# Side-chain swaps in a minibinder against TsaE

The site on the bacterial tRNA threonylcarbamoyladenosine biosynthesis protein TsaE poses a mixed chemical problem. It presents a β-strand with exposed backbone amides and carbonyls, several nonpolar side chains, and charged residues nearby. Here a 91-residue minibinder is varied against this surface. All structures and binding effects described are inferred by computation, and none is measured.

Target sequence: MEGSIFNYTPLNYINIMIFISRSEEETKDIARNFANNLSLGDVVILTGDLGSGKTTFAKGICSFFGIDESEVSSPSFTILNIYASEKIKIYHFDFYRIEKPDYSDVDSFLEFLYDEKVIKIVEWNKLELDPKFKVISVEIRHVSDNVREIEVLTLK

Starting binder sequence: MSDLPDNVGSASADVEFNDDGELYLRVVKVREEDGEVKRKEITKSVDSFSITSFGMDPEKFNEFYEKLQDNKNDPKKQVELIRKYARELLE

Here is the predicted structure of the unmutated complex.
Amino acid sequence: MEGSIFNYTPLNYINIMIFISRSEEETKDIARNFANNLSLGDVVILTGDLGSGKTTFAKGICSFFGIDESEVSSPSFTILNIYASEKIKIYHFDFYRIEKPDYSDVDSFLEFLYDEKVIKIVEWNKLELDPKFKVISVEIRHVSDNVREIEVLTLK
Amino acid sequence: MSDLPDNVGSASADVEFNDDGELYLRVVKVREEDGEVKRKEITKSVDSFSITSFGMDPEKFNEFYEKLQDNKNDPKKQVELIRKYARELLE
């Protein structure tokens, strides 16, 4: 899998947070609290199987910034959705349908992905990211029917 | 900032090595006890009585600290150690 944050910079700071979520609303609450730590330019990579709660987490992030969560859906067909509020603009990528990472296939999106004035949410990332950006990895694992483990990893 | 409570049932660890190679470690656990949210935080300099008073295992904390120090030049191993320890805190 290309896109591991271990490949970009020497590490001198590691933070890992682990949460247990027992409902869709709790997943959104965790995401809203997480979003308080985001700055313009940050990239959030969402990892997890289909149905794990990646889009639910994205709704929580977006709602923290004043974006109506009903506008938020996975851009698996469009590859990129753009959301805006009075406070912020968020680019929401989904690379699920990109079979092999050939940079010519995704070059048209690189300017959006590297926009320093926008927060990016990336589902199904398949790209190695420029190390100058703060990248936060969020992995959502299914534990049981309504229970998820959410791991947030930050490297600086 | 909001007075919203910390996410109950969470654990986190901050690990940093400064320029002199000194380890800064902070571990936080949030749980509900008797209807109250309890946030427990431990850093490097906390003695065993303080660790036990927060309801954390001092032997596991000291083992984790030593393993991190032993792997100060191996970020992948550091992440693995932190992940394992944080999950154990969640029980």
């Amino acid at each position: 899998m290309e896109g591991s944050i271990f490949n970009y910079t020497p590490l001198n700071y590691i933070n890992i947070m682990i949460f247990i979520s027992r409902s869709e609303e709790e997943t959104k609450d965790i995401a809203r609290n997480f979003a308080n730590n985001l700055s313009l330019g940050d990239v959030v990579i969402l990892t997890g199987d289909l149905g794990s709660g990646k889009t639910t987490f994205a709704k929580g992030i977006c709602s923290f910034f004043g974006i109506d969560e009903s506008e938020v859906s996975s851009p698996s067909f469009t590859i990129l959705n753009i959301y805006a509020s009075e406070k912020i603009k968020i680019y929401h990528f989904d690379f699920y349908r990109i079979e092999k990472p050939d940079y010519s296939d995704v070059d048209s999106f690189l300017e959006f992905l590297y926009d320093e004035k926008v927060i990016k949410i990336v589902e199904w990332n398949k790209l190695e990211l420029d190390p100058k950006f703060k990248v936060i990895s969020v992995e959502i694992r299914h534990v049981s029917d309504n229970v998820r483990e959410i791991e947030v990893l930050t490297l600086k | 900032m909001s007075d919203l409570p910390d996410n109950v049932g969470s654990a986190s660890a901050d690990v940093e090595f400064n320029d002199d190679g000194e380890l800064y470690l902070r571990v936080v656990k949030v749980r509900e006890e008797d209807g109250e949210v309890k946030r427990k935080e431990i850093t490097k300099s906390v003695d065993s009585f303080s660790i036990t008073s927060f309801g954390m295992d001092p032997e596991k904390f000291n083992e984790f600290y030593e393993k991190l120090q032993d792997n100060k030049n191996d970020p992948k191993k550091q992440v693995e150690l932190i992940r394992k320890y944080a999950r154990e805190l969640l029980e």

At the start, binder residues 9 to 17 pair antiparallel with target residues 20 to 12. The binder's second helix lies over target Ile14, Ile16 and Ile18 and reaches Glu149 and Glu151. Every swap is in the binder, and each variant is compared with the parent, the best design up to that point.

## 1. A11S+R83H

On this prediction, A11S+R83H would make binding much weaker. In the parent, strand residue Ala11 forms a backbone hydrogen bond with target Ile18, and helix residue Arg83 forms a salt bridge with target Glu151. The variant has no reliable pose. A shorter, mostly neutral histidine may forfeit the bridge, or serine may suit the nonpolar surroundings poorly, but the two effects cannot be separated. Both swaps are dropped.

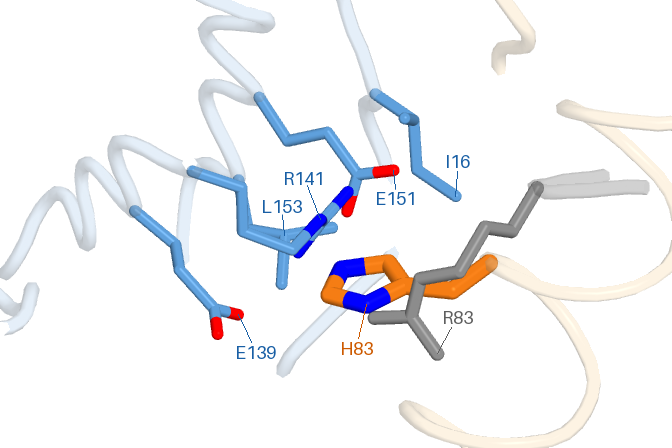
R83H near target Glu139, Arg141 and Glu151, with the old side chain in gray, the new one in orange and target residues in blue. Throughout, dashed lines are the polar contacts of just the one model drawn; a bond that most other predictions lack is treated as absent in the text.

## 2. F17H+R87H

F17H+R87H appears inconsequential for predicted binding. At the end of the binder strand, His17 keeps the backbone hydrogen bond that Phe17 makes with target Asn12. In the helix, His87 replaces a salt bridge to target Glu149 with a hydrogen bond, and no longer holds a like charge beside target Arg141. The lost attraction and relieved repulsion may offset each other. The parent stays.

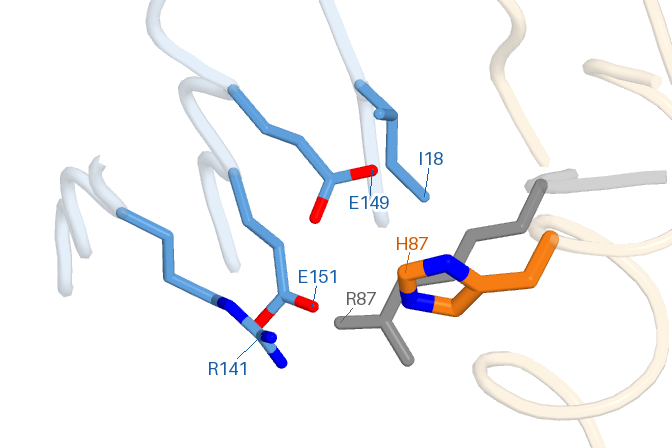
R87H with target Arg141, Glu149 and Glu151.

## 3. S12G

With S12G, the modelled hold on the target loosens sharply. Binder Ser12 sits mid-strand against target Met17, whereas the glycine variant cannot be placed with confidence. Glycine removes that side-chain contact and frees the backbone, which probably destabilizes the paired strand. Ser12 is retained.

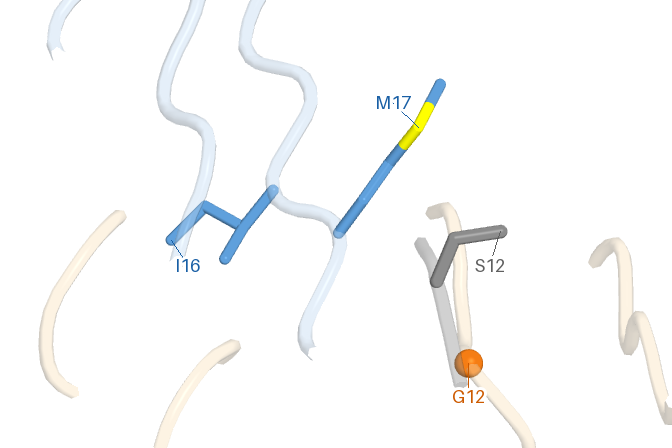
S12G overlaid on the parent's pose, beside target Ile16 and Met17.

## 4. A13F

Should the binder carry A13F, its affinity is expected to rise. Binder Phe13 keeps alanine's backbone hydrogen bonds to target Asn15 and Ile16 and adds side-chain packing against Ile16. Covering more of this nonpolar surface plausibly outweighs the loss of the contact between binder Ser12 and target Met17. This variant becomes the parent.

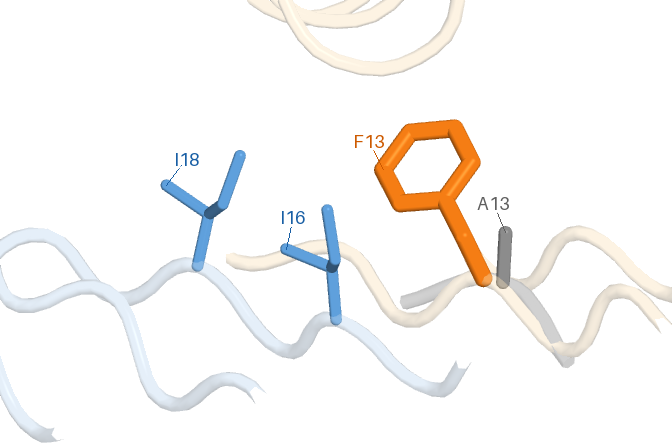
A13F with target Ile16 and Ile18.

## 5. I82R

The computed expectation is that I82R greatly weakens binding. In the parent, Ile82 projects from the helix onto target Ile16. With arginine, no dependable complex emerges, probably because a long, charged side chain is costly to bury among isoleucines. The swap is rejected.

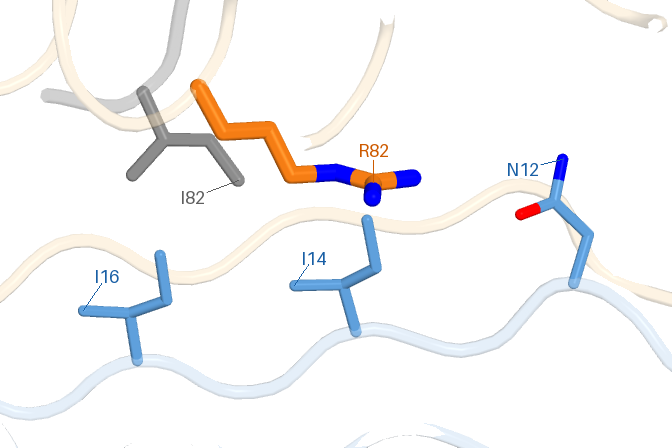
I82R overlaid on the parent's pose, near target Asn12, Ile14 and Ile16.

## 6. M1Q+P5I

For M1Q+P5I, the model suggests no real difference in affinity. Both positions lie in the binder's N-terminal loop. Met1 only grazes target Tyr13, and Gln1 makes no persistent contact. Ile5 extends proline's contact with target Phe19 to Met17 and Phe34. The broader packing brings no net gain, which the contacts alone do not explain, and the parent is unchanged.

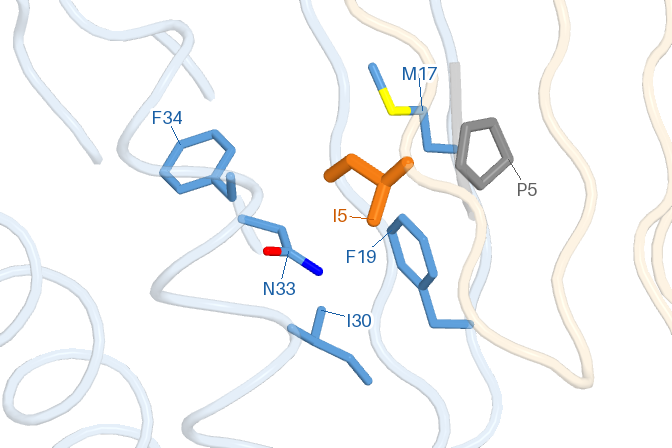
P5I with target Met17, Phe19 and Phe34.

## 7. P75R

P75R is predicted to leave binding about the same. Pro75, in the binder's second helix, just brushes target Ile14. Arg75 reaches target Leu11 and Leu155 and hydrogen-bonds to the backbone of target Tyr13. These peripheral contacts may only repay the cost of ordering a flexible side chain. The swap is not carried forward.

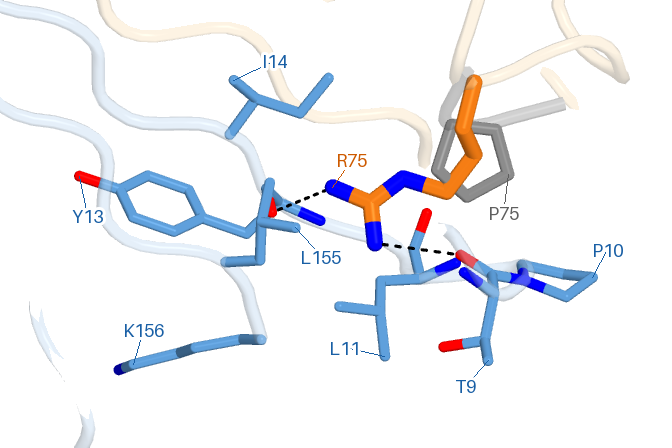
P75R with target Leu11, Tyr13, Ile14 and Leu155.

## 8. A11P

A11P appears strongly detrimental to modelled binding. The backbone hydrogen bond between binder Ala11 and target Ile18 disappears, and Pro11 makes only glancing contact with target Met17 and Ile18. The pose shifts, and binder Glu16 loses its packing on target Tyr13. Proline has no amide hydrogen and restricts the backbone, so it likely interrupts strand pairing. Ala11 stays.

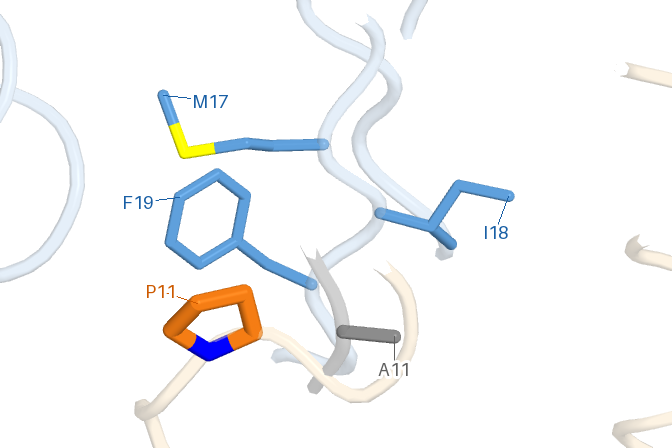
A11P with target Met17, Ile18 and Phe19.

## 9. F13K

With F13K, the predicted grip on the target becomes far looser. Binder Phe13 packs against target Ile16 in the middle of the paired strand, while the lysine variant yields no trustworthy pose. An ammonium group is probably difficult to accommodate on this nonpolar face. The parent stands.

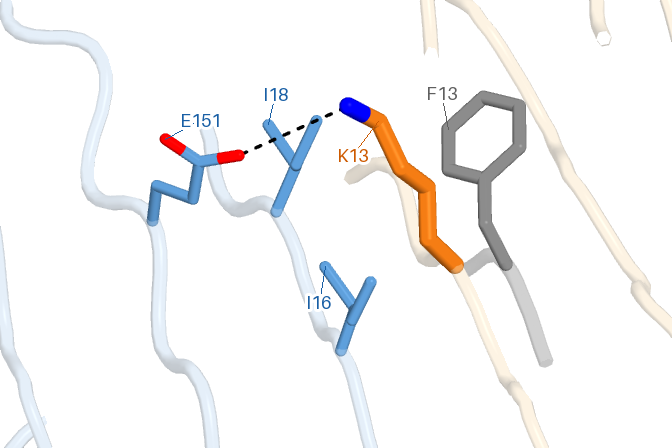
F13K near target Ile16, Ile18 and Glu151.

## 10. Q78L

If the binder carries Q78L, its computed affinity holds roughly steady. Glutamine and leucine both pack from the helix against target Ile14, and leucine gains no new partner. Glutamine's methylene groups may already supply the useful contact. Gln78 is kept.

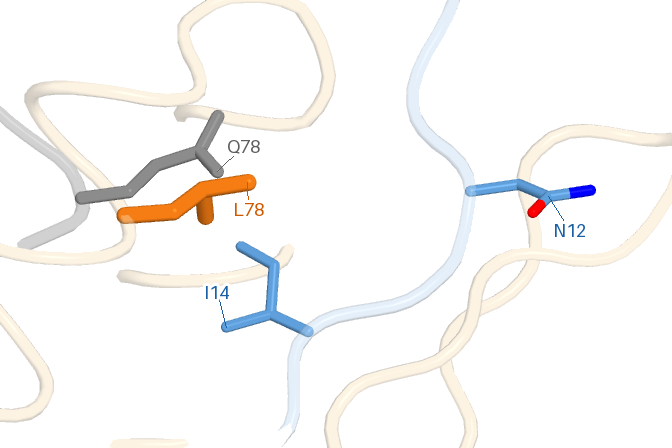
Q78L with target Asn12 and Ile14.

## 11. F13Q

The model indicates that F13Q weakens binding severely. The binder loses the ring that rests on target Ile16, and no well-defined pose remains. Glutamine is neutral, so charge alone cannot account for both this result and that of lysine. Since alanine and phenylalanine both support a complex, the likely problem is burial of a polar group. The swap is discarded.

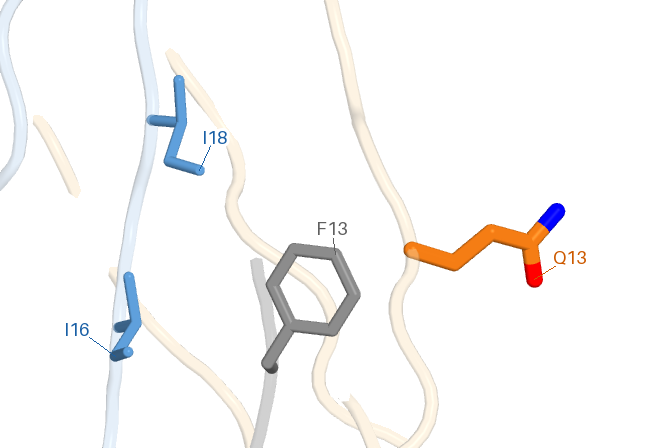
F13Q overlaid on the parent's pose, beside target Ile16 and Ile18.

## 12. S10N

The computed reading of S10N is little change in affinity. Ser10, at the start of the binder strand, rests on target Phe19. Asn10 instead hydrogen-bonds to the backbones of target Ile18 and Ile20 and packs against Ile20. The pose shifts, and binder Arg83 gains a salt bridge with target Glu139. The rearrangement seems to exchange one set of contacts for a comparable one, and the parent is retained.

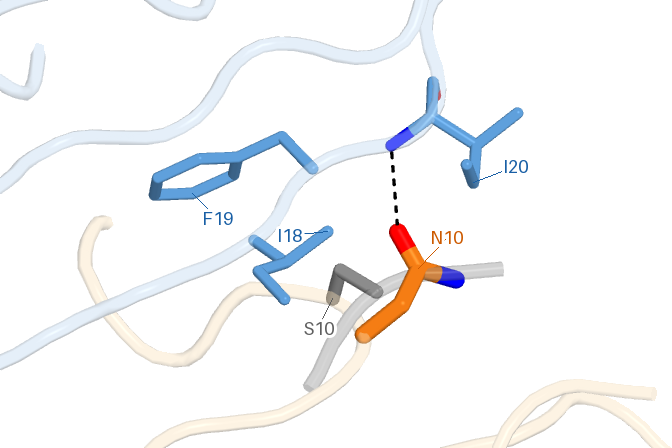
S10N with target Ile18, Phe19 and Ile20.

## 13. P5A+I82E

On this prediction, P5A+I82E would make binding far weaker. The binder adopts a different pose. Loop residue Ala5 only skims target Ile20, whereas Pro5 lies against target Phe19. Helix residue Glu82 contacts target Ile14 in place of Ile16. A charge at position 82 is a plausible cause, given the arginine result, but P5A may also contribute. Neither swap is kept.

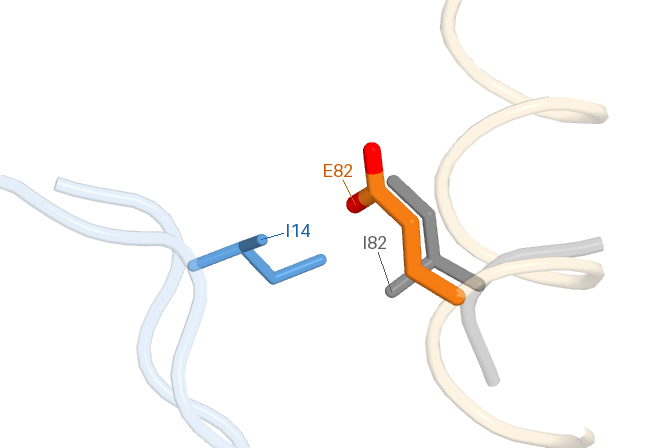
I82E beside target Ile14, with the old binder overlaid on the new pose.

## 14. G9D

G9D appears beneficial to predicted binding. In the current parent, Gly9, just before the binder strand, makes only marginal contact with target Ile18, Phe19 and Ile20. Asp9 forms a backbone hydrogen bond with Ile20, packs against it, and makes a salt bridge with target Arg22. Binder Leu4 and Val8 also settle onto target Phe19, and Val8 onto target Ile30. A complementary charge and a less flexible backbone probably anchor the loop. This variant is the new parent.

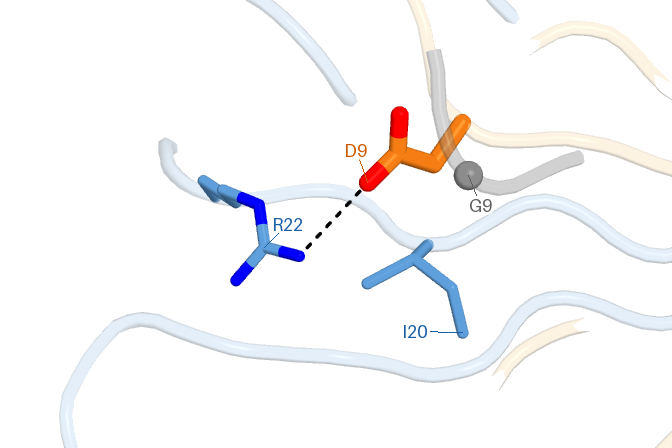
G9D with target Ile20 and Arg22.

## 15. F13A+A86L

With F13A+A86L, the modelled hold on the target tightens. In this parent, binder Phe13 no longer packs against target Ile16, and Ala13 preserves its backbone hydrogen bonds. In the helix, Ala86 scarcely reaches target Ile18, while Leu86 covers both Ile16 and Ile18. Binder Ser12, Asp14 and Ile82 gain packing on target Met17, Tyr13 and Ile14, respectively. Removing the ring may make room for leucine, although neither swap is tested alone on this parent. Both are carried forward.

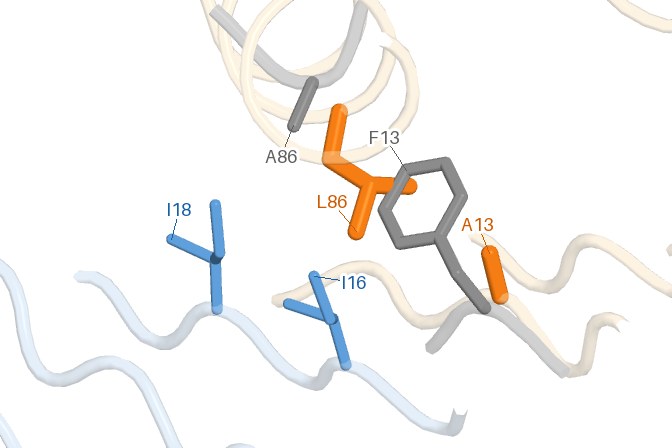
F13A+A86L with target Ile16 and Ile18.

## 16. M1V+R87D

Should the binder carry M1V+R87D, its affinity is expected to fall steeply. Binder Met1 has no lasting target contact, whereas Arg87 packs against target Glu149 and forms a salt bridge with it. The variant has no credible pose. Aspartate would put a negative charge near target Glu149 and Glu151, making repulsion the likelier explanation, though M1V is not excluded. The parent stays.

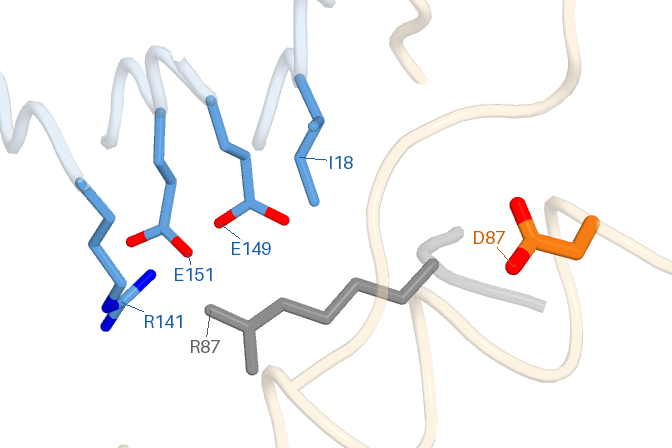
R87D overlaid on the parent's pose, near target Arg141, Glu149 and Glu151.

## What the target asks of a binder

The best design is variant 15, which is predicted with a confident interface and much stronger binding than the start. It differs from the start only by G9D+A86L, since position 13 returns to alanine.

Final binder sequence: MSDLPDNVDSASADVEFNDDGELYLRVVKVREEDGEVKRKEITKSVDSFSITSFGMDPEKFNEFYEKLQDNKNDPKKQVELIRKYLRELLE

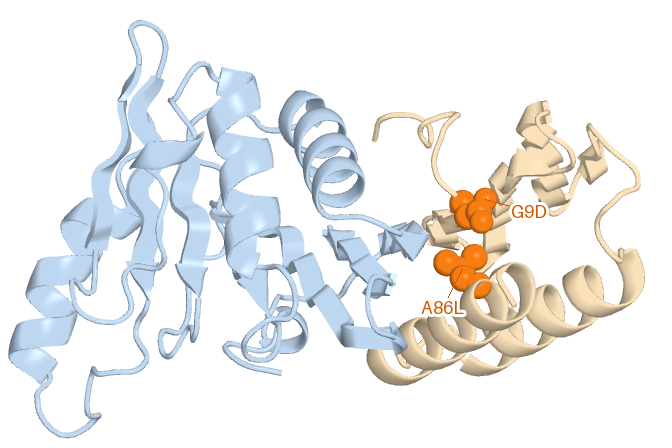
The final complex, with the target in pale blue, the binder in pale orange and side chains that differ from the start as orange spheres.

The predictions favor an unbroken strand, with binder positions 9, 11, 13, 15 and 17 hydrogen-bonded to the backbones of target Ile20, Ile18, Ile16, Ile14 and Asn12. They disfavor proline at binder position 11, glycine at 12, and lysine or glutamine at 13.

Over the target's isoleucines, they favor nonpolar side chains of matching size: binder Ala13 with Leu86, supported by Val79, Ile82 and Leu90. Both variants that put a charge at position 82 fare poorly.

Around this core, the modelled preference is for complementary charge, with binder Asp9 facing target Arg22, and binder Arg83 and Arg87 facing target Glu151 and Glu149. Histidine seems tolerated at 87, while aspartate is suspect. Added contacts from binder positions 5, 10 and 75, or a more hydrophobic residue at 78, bring no predicted gain in the variants examined.